Substitutions in a nanobody directed at a bacterial aldolase

The starting design is a 119-residue nanobody (VHH) modelled against bacterial bifunctional 4-hydroxy-2-oxoglutarate aldolase/2-dehydro-3-deoxy-phosphogluconate aldolase. No binder described here has been made or assayed; all structures and binding effects are predictions.

Target: MARFTRLEALVVMLRQGFVPLFHDPDPDRASKALHAVAAGGGRTLEFTHRGDGAYEVFLELERVCQRELPHVVLGAGSVPDAETASLYLNAGASFVVSSTLDPDVARVCNRRKVGYLPGCATPTEIARAEELGAEIVKVFPGGAAGGPELIRSVLGPSRWSRLMPTGGVAPTTDSLSAWFDAGAACVGLGSQLLPSNELAEGHWQAITDRVAATARLVTECRPRPAEEWS

Starting design: QVQLVESGGGLVQPGGSLRLSCAASGSIFNIVLMGWYRQAPGEQRESVASMFTSGITDYADSVKGRFTISRDNAKNTVALQMNSLKPEDTAVYYCHALDVPGLLMKDYWGQGTQVTVSS

Predicted starting complex, target first:
Amino acid sequence: MARFTRLEALVVMLRQGFVPLFHDPDPDRASKALHAVAAGGGRTLEFTHRGDGAYEVFLELERVCQRELPHVVLGAGSVPDAETASLYLNAGASFVVSSTLDPDVARVCNRRKVGYLPGCATPTEIARAEELGAEIVKVFPGGAAGGPELIRSVLGPSRWSRLMPTGGVAPTTDSLSAWFDAGAACVGLGSQLLPSNELAEGHWQAITDRVAATARLVTECRPRPAEEWS
Amino acid sequence: QVQLVESGGGLVQPGGSLRLSCAASGSIFNIVLMGWYRQAPGEQRESVASMFTSGITDYADSVKGRFTISRDNAKNTVALQMNSLKPEDTAVYYCHALDVPGLLMKDYWGQGTQVTVSS
Repeated sequence: MARFTRLEALVVMLRQGFVPLFHDPDPDRASKALHAVAAGGGRTLEFTHRGDGAYEVFLELERVCQRELPHVVLGAGSVPDAETASLYLNAGASFVVSSTLDPDVARVCNRRKVGYLPGCATPTEIARAEELGAEIVKVFPGGAAGGPELIRSVLGPSRWSRLMPTGGVAPTTDSLSAWFDAGAACVGLGSQLLPSNELAEGHWQAITDRVAATARLVTECRPRPAEEWS
Repeated sequence: QVQLVESGGGLVQPGGSLRLSCAASGSIFNIVLMGWYRQAPGEQRESVASMFTSGITDYADSVKGRFTISRDNAKNTVALQMNSLKPEDTAVYYCHALDVPGLLMKDYWGQGTQVTVSS
């Protein structure tokens, strides 16, 4: 069972405005990365399913959250099919992310009342994801699919959409301002927030500091989020 | 159009206890988070404790082990049991609620209640 309800998890994602994401095959390093993100004020974390051992690492991260970091919304990313989604749902994933839209993943997440964030690159895919009940749609690969202009173009006719660009988003004022000015509801931040060399070399304080700086930048770059979005 | 009514503040000696209470009323849609903030003179308002409808809590490091937050979801009330109070806990304490009509997030605040810890 997820620690957060679907509504709570979505609210935390939207309120924070960014979702860090990473993978590490070593459960000890992954746990240290989780602690570093939380220490920087991160309230969400997506652990991507890369390889057969990823599930076991996720189980350890969920145990750490239960024992030490109950306020962190932990989700599984790169989930390729409903069978894999069902494993992460049983493990307690508070949200599920795919790099593509899979209606079968959407169905199993909806039955468990867990948020599904499918990766979409076109207005048709976004509309289909929303038809399947997605409240936040991942735009992936964000930069390559069209950048902030894609976000602005979708929101013209579809003002209700909540889009989370991922891929091509950097934890800098210029990048975050461009995405949020276009109307992004939140952003996904991967290797530029959690570089693989820092994970491998144990640069936990550098990660913590960058997460804290990113949290401040997101607050500064979003237009009046307390009044306009509350 | 949510109103928060706080109670329970006052003057207490170091090491003493107080219990703050807060009730939400009005046009409530779905309050997913309730909690307490405090502000000492000349300082910024800081989070003290919060609780989601699910029961997930978050506490400031300075109050962990001394303060306990509790919630009645059906009545939309929140309470803060403050034990082992220190002079550093002296502040105006504000009840906070996050109401979420259709994922639109609205923050509501109480008027504040003074807590003073001194000999």

Numbering is sequential along each chain, not by antibody convention. The binder sits mainly on the target's N-terminal helix. In CDR2, F52 packs against target F4, E8 and V12, while T53 and S54 hydrogen-bond to target E8. In CDR3, L103 lies against target L7, L10, E135 and R162, and D107 forms a salt bridge with target R15. This design is the initial reference, and each trial modifies the current reference.

1. Following I56W+G102D+L103F, predicted binding is greatly reduced. No reliable pose emerges. In the reference, I56 packs on target R3 and F4, and the G102 backbone bonds to target R162 beside L103. Added bulk or lost glycine flexibility may be responsible, but the effects cannot be separated.

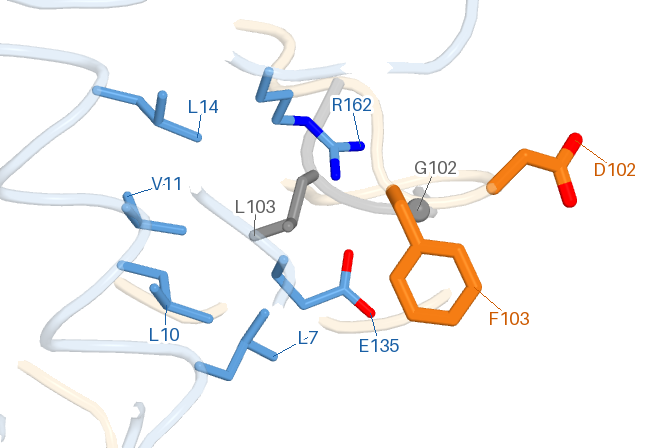
L103F and G102D overlaid on the reference pose near target L7, L10, E135 and R162, with old side chains gray, new ones orange and target residues blue. Throughout, dashed lines are the polar contacts of just the one model drawn; some don't hold up in repeat predictions, and the text doesn't count them.

2. In this binder, I56L sharply reduces predicted binding. The model no longer places the nanobody with confidence. Leucine matches isoleucine in size but branches farther from the backbone, which suggests that shape matters against target R3 and F4.

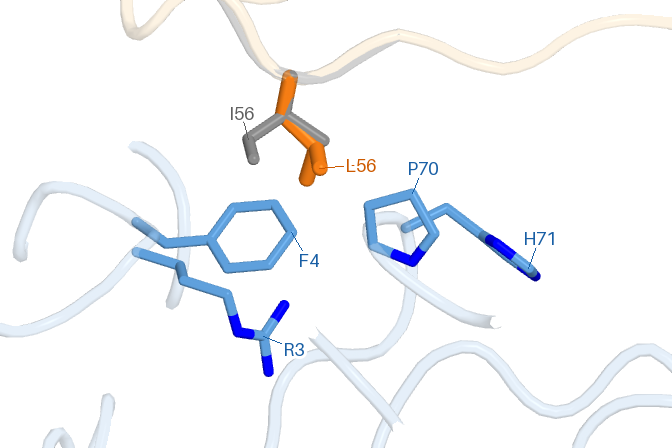
I56L overlaid on the reference pose near target R3, F4, P70 and H71.

3. The predicted effect of S54Y+D58H+M105F is much weaker binding. The pose becomes uncertain. The substitutions remove the serine that bonds to target E8, the aspartate paired with target R43, and the methionine lying on target V11, L14 and R15. Any of the three rings might fit poorly.

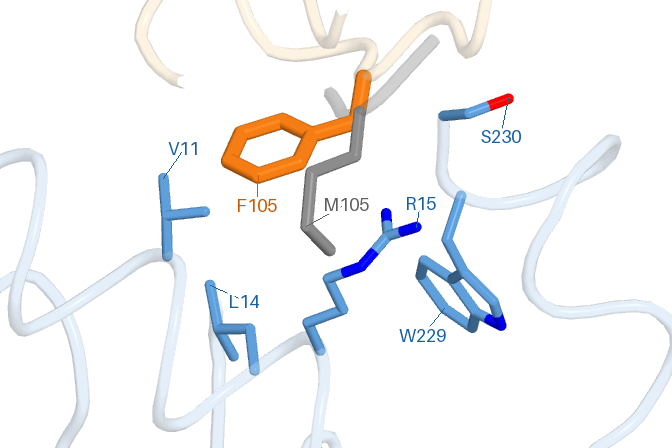
M105F overlaid on the reference pose near target V11, L14 and R15.

4. For I56V+L104R+M105S, the computed consequence is a gain in binding. V56 keeps the packing on target R3 and F4, and R104 rests on target S230, which leucine only grazed. S105 exchanges methionine's packing for a hydrogen bond to target R15. No substitution can be credited alone, although valine shares the β-branching that leucine lacks at position 56. This variant becomes the reference.

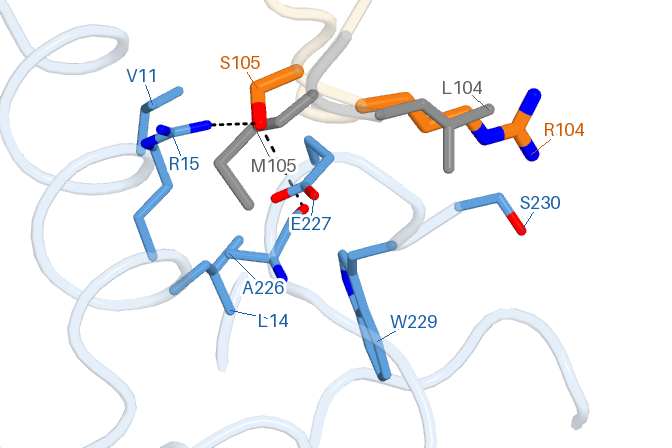
M105S and L104R with target V11, L14, R15 and S230.

5. In the P101R variant, the modelled interaction is stronger than in the reference. Proline made no lasting contact from this CDR3 position, whereas arginine packs on target W229. Binder F29 and K106 also reach that tryptophan and V56 gains target P70, although L103 leaves target L7. Arginine suits an aromatic face, and removing proline may also let the loop adjust. The substitution is carried forward.

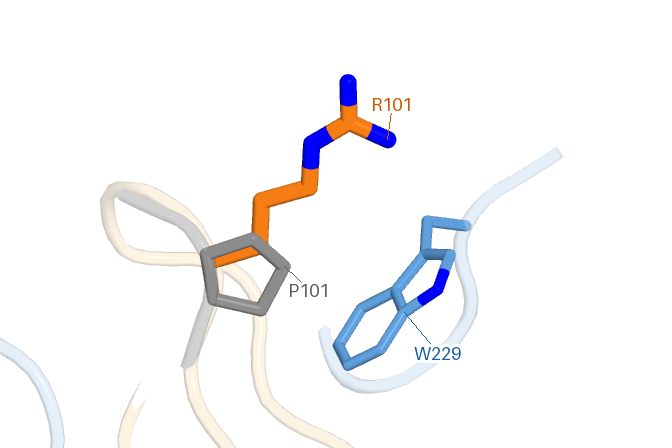
P101R with target W229.

6. Following N30I, predicted binding is essentially unaltered. In CDR1, isoleucine packs on target L7, which asparagine scarcely reached. Binder D58 and G102 also recover their earlier bonds to target R43 and R162. The contacts do not explain the lack of benefit, and the reference stands.

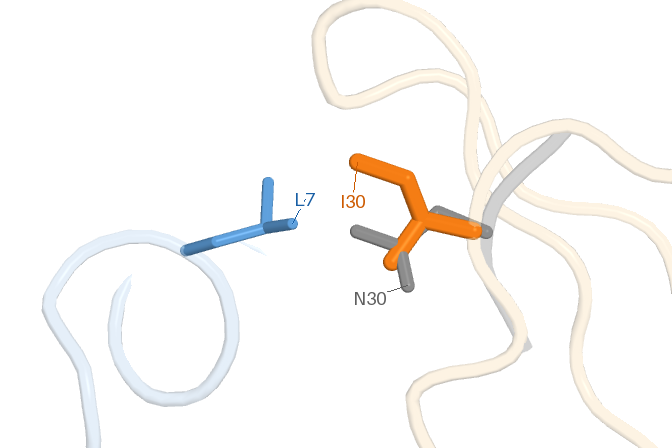
N30I with target L7.

7. In this binder, F52I+T57S+S105H severely reduces expected binding. No convincing complex forms. T57 had little contact to lose, so likelier causes are removal of the F52 ring from target F4, E8 and V12, or loss of the small S105, which bonds to target R15 and the E227 backbone.

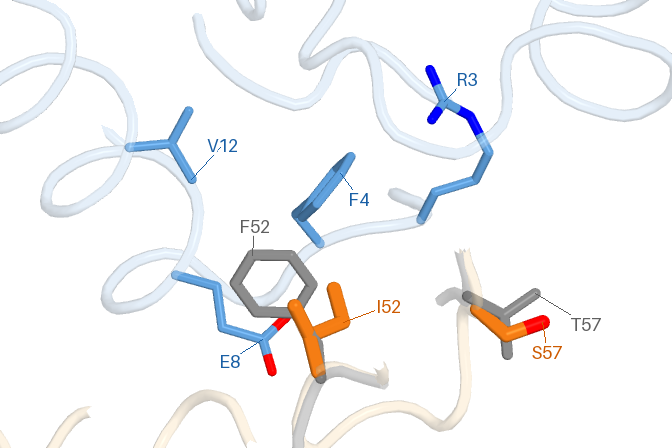
F52I and T57S overlaid on the reference pose near target F4, E8 and V12.

8. The predicted effect of T53K+R101K+S105D is far weaker binding. The nanobody has no dependable placement. The substitutions alter the residue whose backbone bonds to target E8, replace the arginine on target W229, and put an acid near target E227. Charge repulsion is one possible contributor.

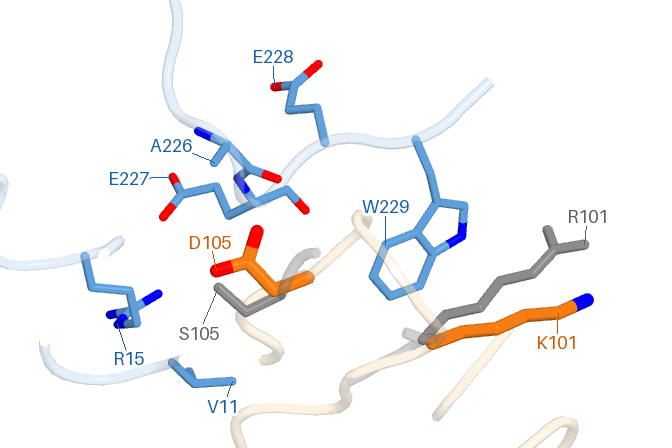
S105D and R101K overlaid on the reference pose near target R15, E227 and W229.

9. For R101S+L103R+D107S, the computed consequence is a large loss of binding. Again the pose is unresolved. The variant gives up the arginine on target W229 and the salt bridge to target R15. It also introduces a positive charge where leucine met target L10, L14 and R162, probably an unfavorable setting.

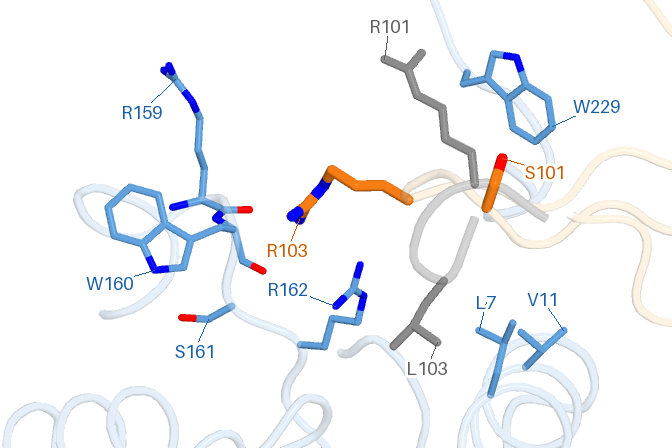
L103R and R101S overlaid on the reference pose near target L7, V11, R162 and W229.

10. In the T57W variant, the modelled interaction is about as strong as in the reference. Threonine only brushed target P70 and H71. Tryptophan packs on that proline, but binder S54 loses a hydrogen bond to the target R3 backbone. The two changes may offset each other, and the substitution is not kept.

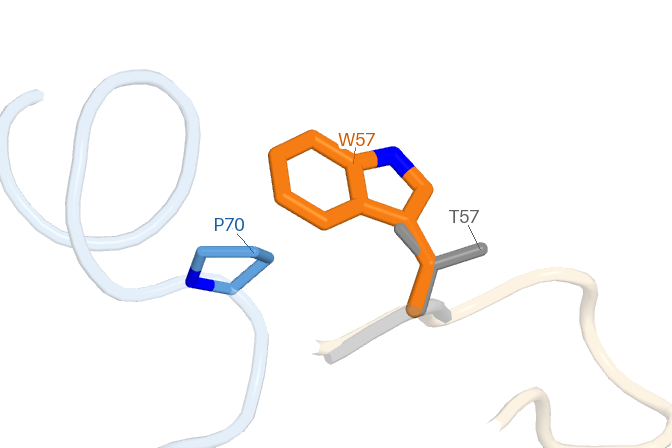
T57W with target P70.

11. Following V32I+T57I+D99N, predicted binding is enhanced. In CDR1, I32 extends valine's contact with target L7 to E8 and V11. I57 remains marginal at target P70, and N99 packs on target W229 as aspartate did. Fuller coverage of the helix and less negative charge near the target's acidic tail are both plausible causes, though neither is isolated. This variant becomes the reference.

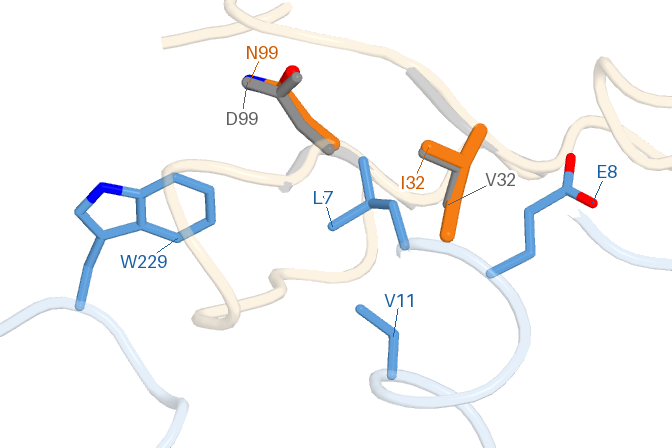
V32I and D99N with target L7, E8, V11 and W229.

12. In this binder, R101P greatly reduces predicted binding. Restoring proline removes the contacts of positions 29, 101 and 106 with target W229. Binder L103 shifts from target L14 to L7, and G102 regains its bond to target R162, evidently without compensating. The reversal supports a role for R101 in organizing the contacts around the tryptophan.

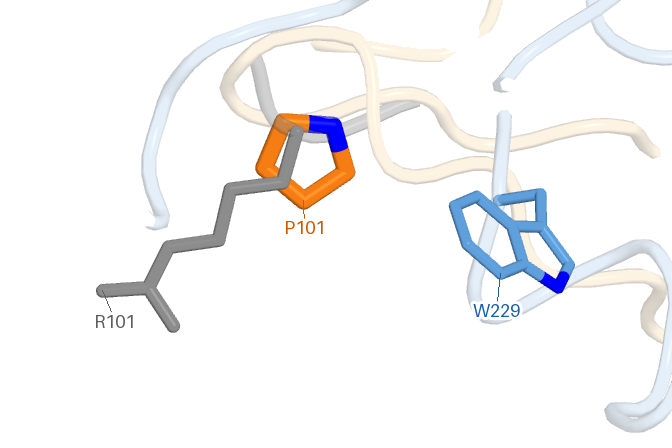
R101P with target W229.

13. The expected effect of R104Q is that binding gets neither appreciably stronger nor weaker. Arginine now only skims target E228 and W229, while glutamine packs on target E227 and W229. A positive charge here appears unnecessary, but the reference retains R104.

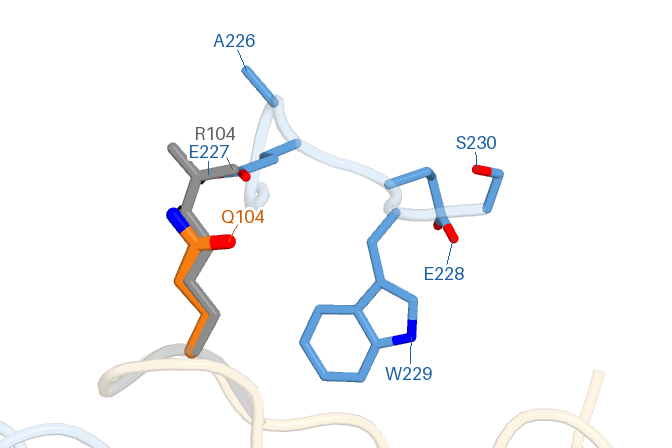
R104Q with target E227, E228 and W229.

14. For F52W+D58L+L98Y, the computed consequence is a loss of binding. W52 and Y98 keep their predecessors' partners, target F4, E8 and V12 for the former and target R15 for the latter. L58 adds target P70 to the contact with H71. These contacts do not account for the decline, and the variant is set aside.

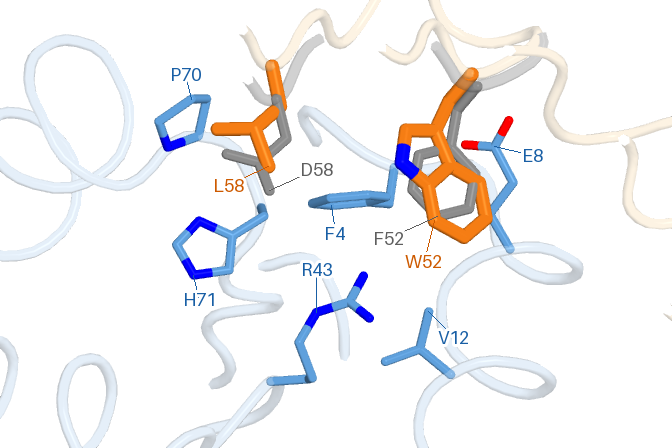
F52W and D58L with target F4, E8, V12, P70 and H71.

15. In the N30I+L98E+K106V variant, the modelled interaction is weaker than in the reference. I30 packs on target L7, E98 adds a salt bridge to target R15, and V106 stays on target W229. Binder G102 bonds to target R162, but V100 loses target L7. Because N30I was neutral earlier, the other substitutions are the likelier causes, perhaps by making CDR3 more negative near the acidic tail.

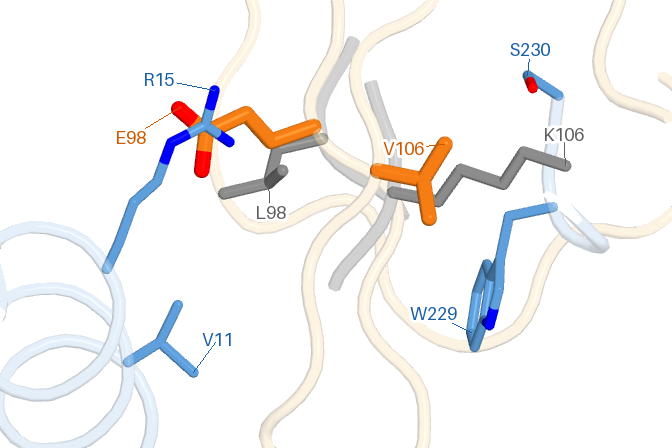
K106V and L98E with target V11, R15 and W229.

16. Following L98Y+L103A+S105G, predicted binding is drastically reduced. No trustworthy pose remains. Tyrosine replaces the leucine on target R15, alanine probably cannot span target L10, L14, E135 and R162, and glycine lacks a hydroxyl to offer target R15. Y98 was compatible with a pose in trial 14, which points toward the two truncations.

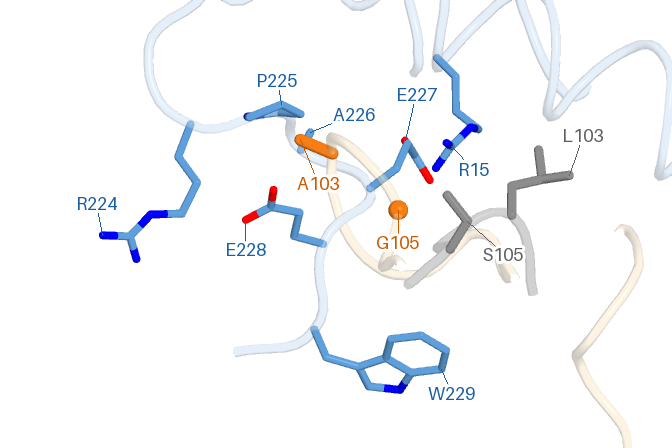
L103A and S105G overlaid on the reference pose near target R15, E227 and W229.

The best design overall comes from trial 11 and carries V32I+I56V+T57I+D99N+P101R+L104R+M105S. Its interface is modelled with confidence, and its predicted binding is far better than that of the starting design.

Final design: QVQLVESGGGLVQPGGSLRLSCAASGSIFNIILMGWYRQAPGEQRESVASMFTSGVIDYADSVKGRFTISRDNAKNTVALQMNSLKPEDTAVYYCHALNVRGLRSKDYWGQGTQVTVSS

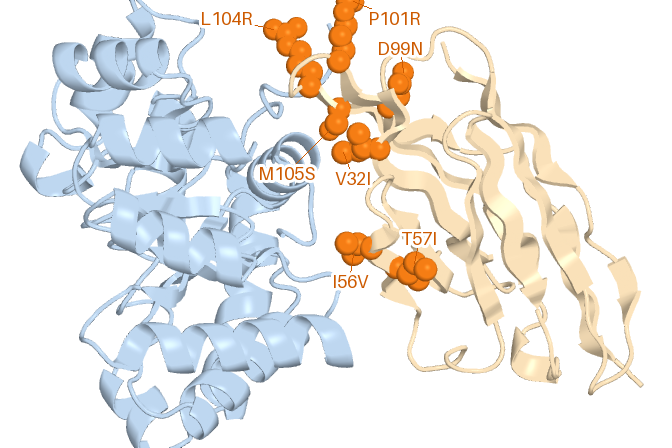
The final complex, with the target pale blue, the binder pale orange and side chains that differ from the start as orange spheres.

The predictions favor a binder that covers the target's N-terminal helix while engaging W229 in its tail. The clearest single-position evidence supports arginine over proline at binder position 101, against that tryptophan, and a β-branched residue over leucine at 56, against target R3 and F4. Evidence elsewhere comes from combined substitutions and retained contacts. It favors hydrophobic I32, F52, V100 and L103 along the helix, T53 and S54 bonding to target E8, and a small polar S105 with acidic D107 at target R15.

Binder positions 30, 57 and 104 tolerate the single changes tried, but their added contacts bring no predicted gain. The models caution against shrinking or charging L103, against bulkier rings at the existing contacts, and against extra acids in CDR3, although each of these was tried only alongside other substitutions.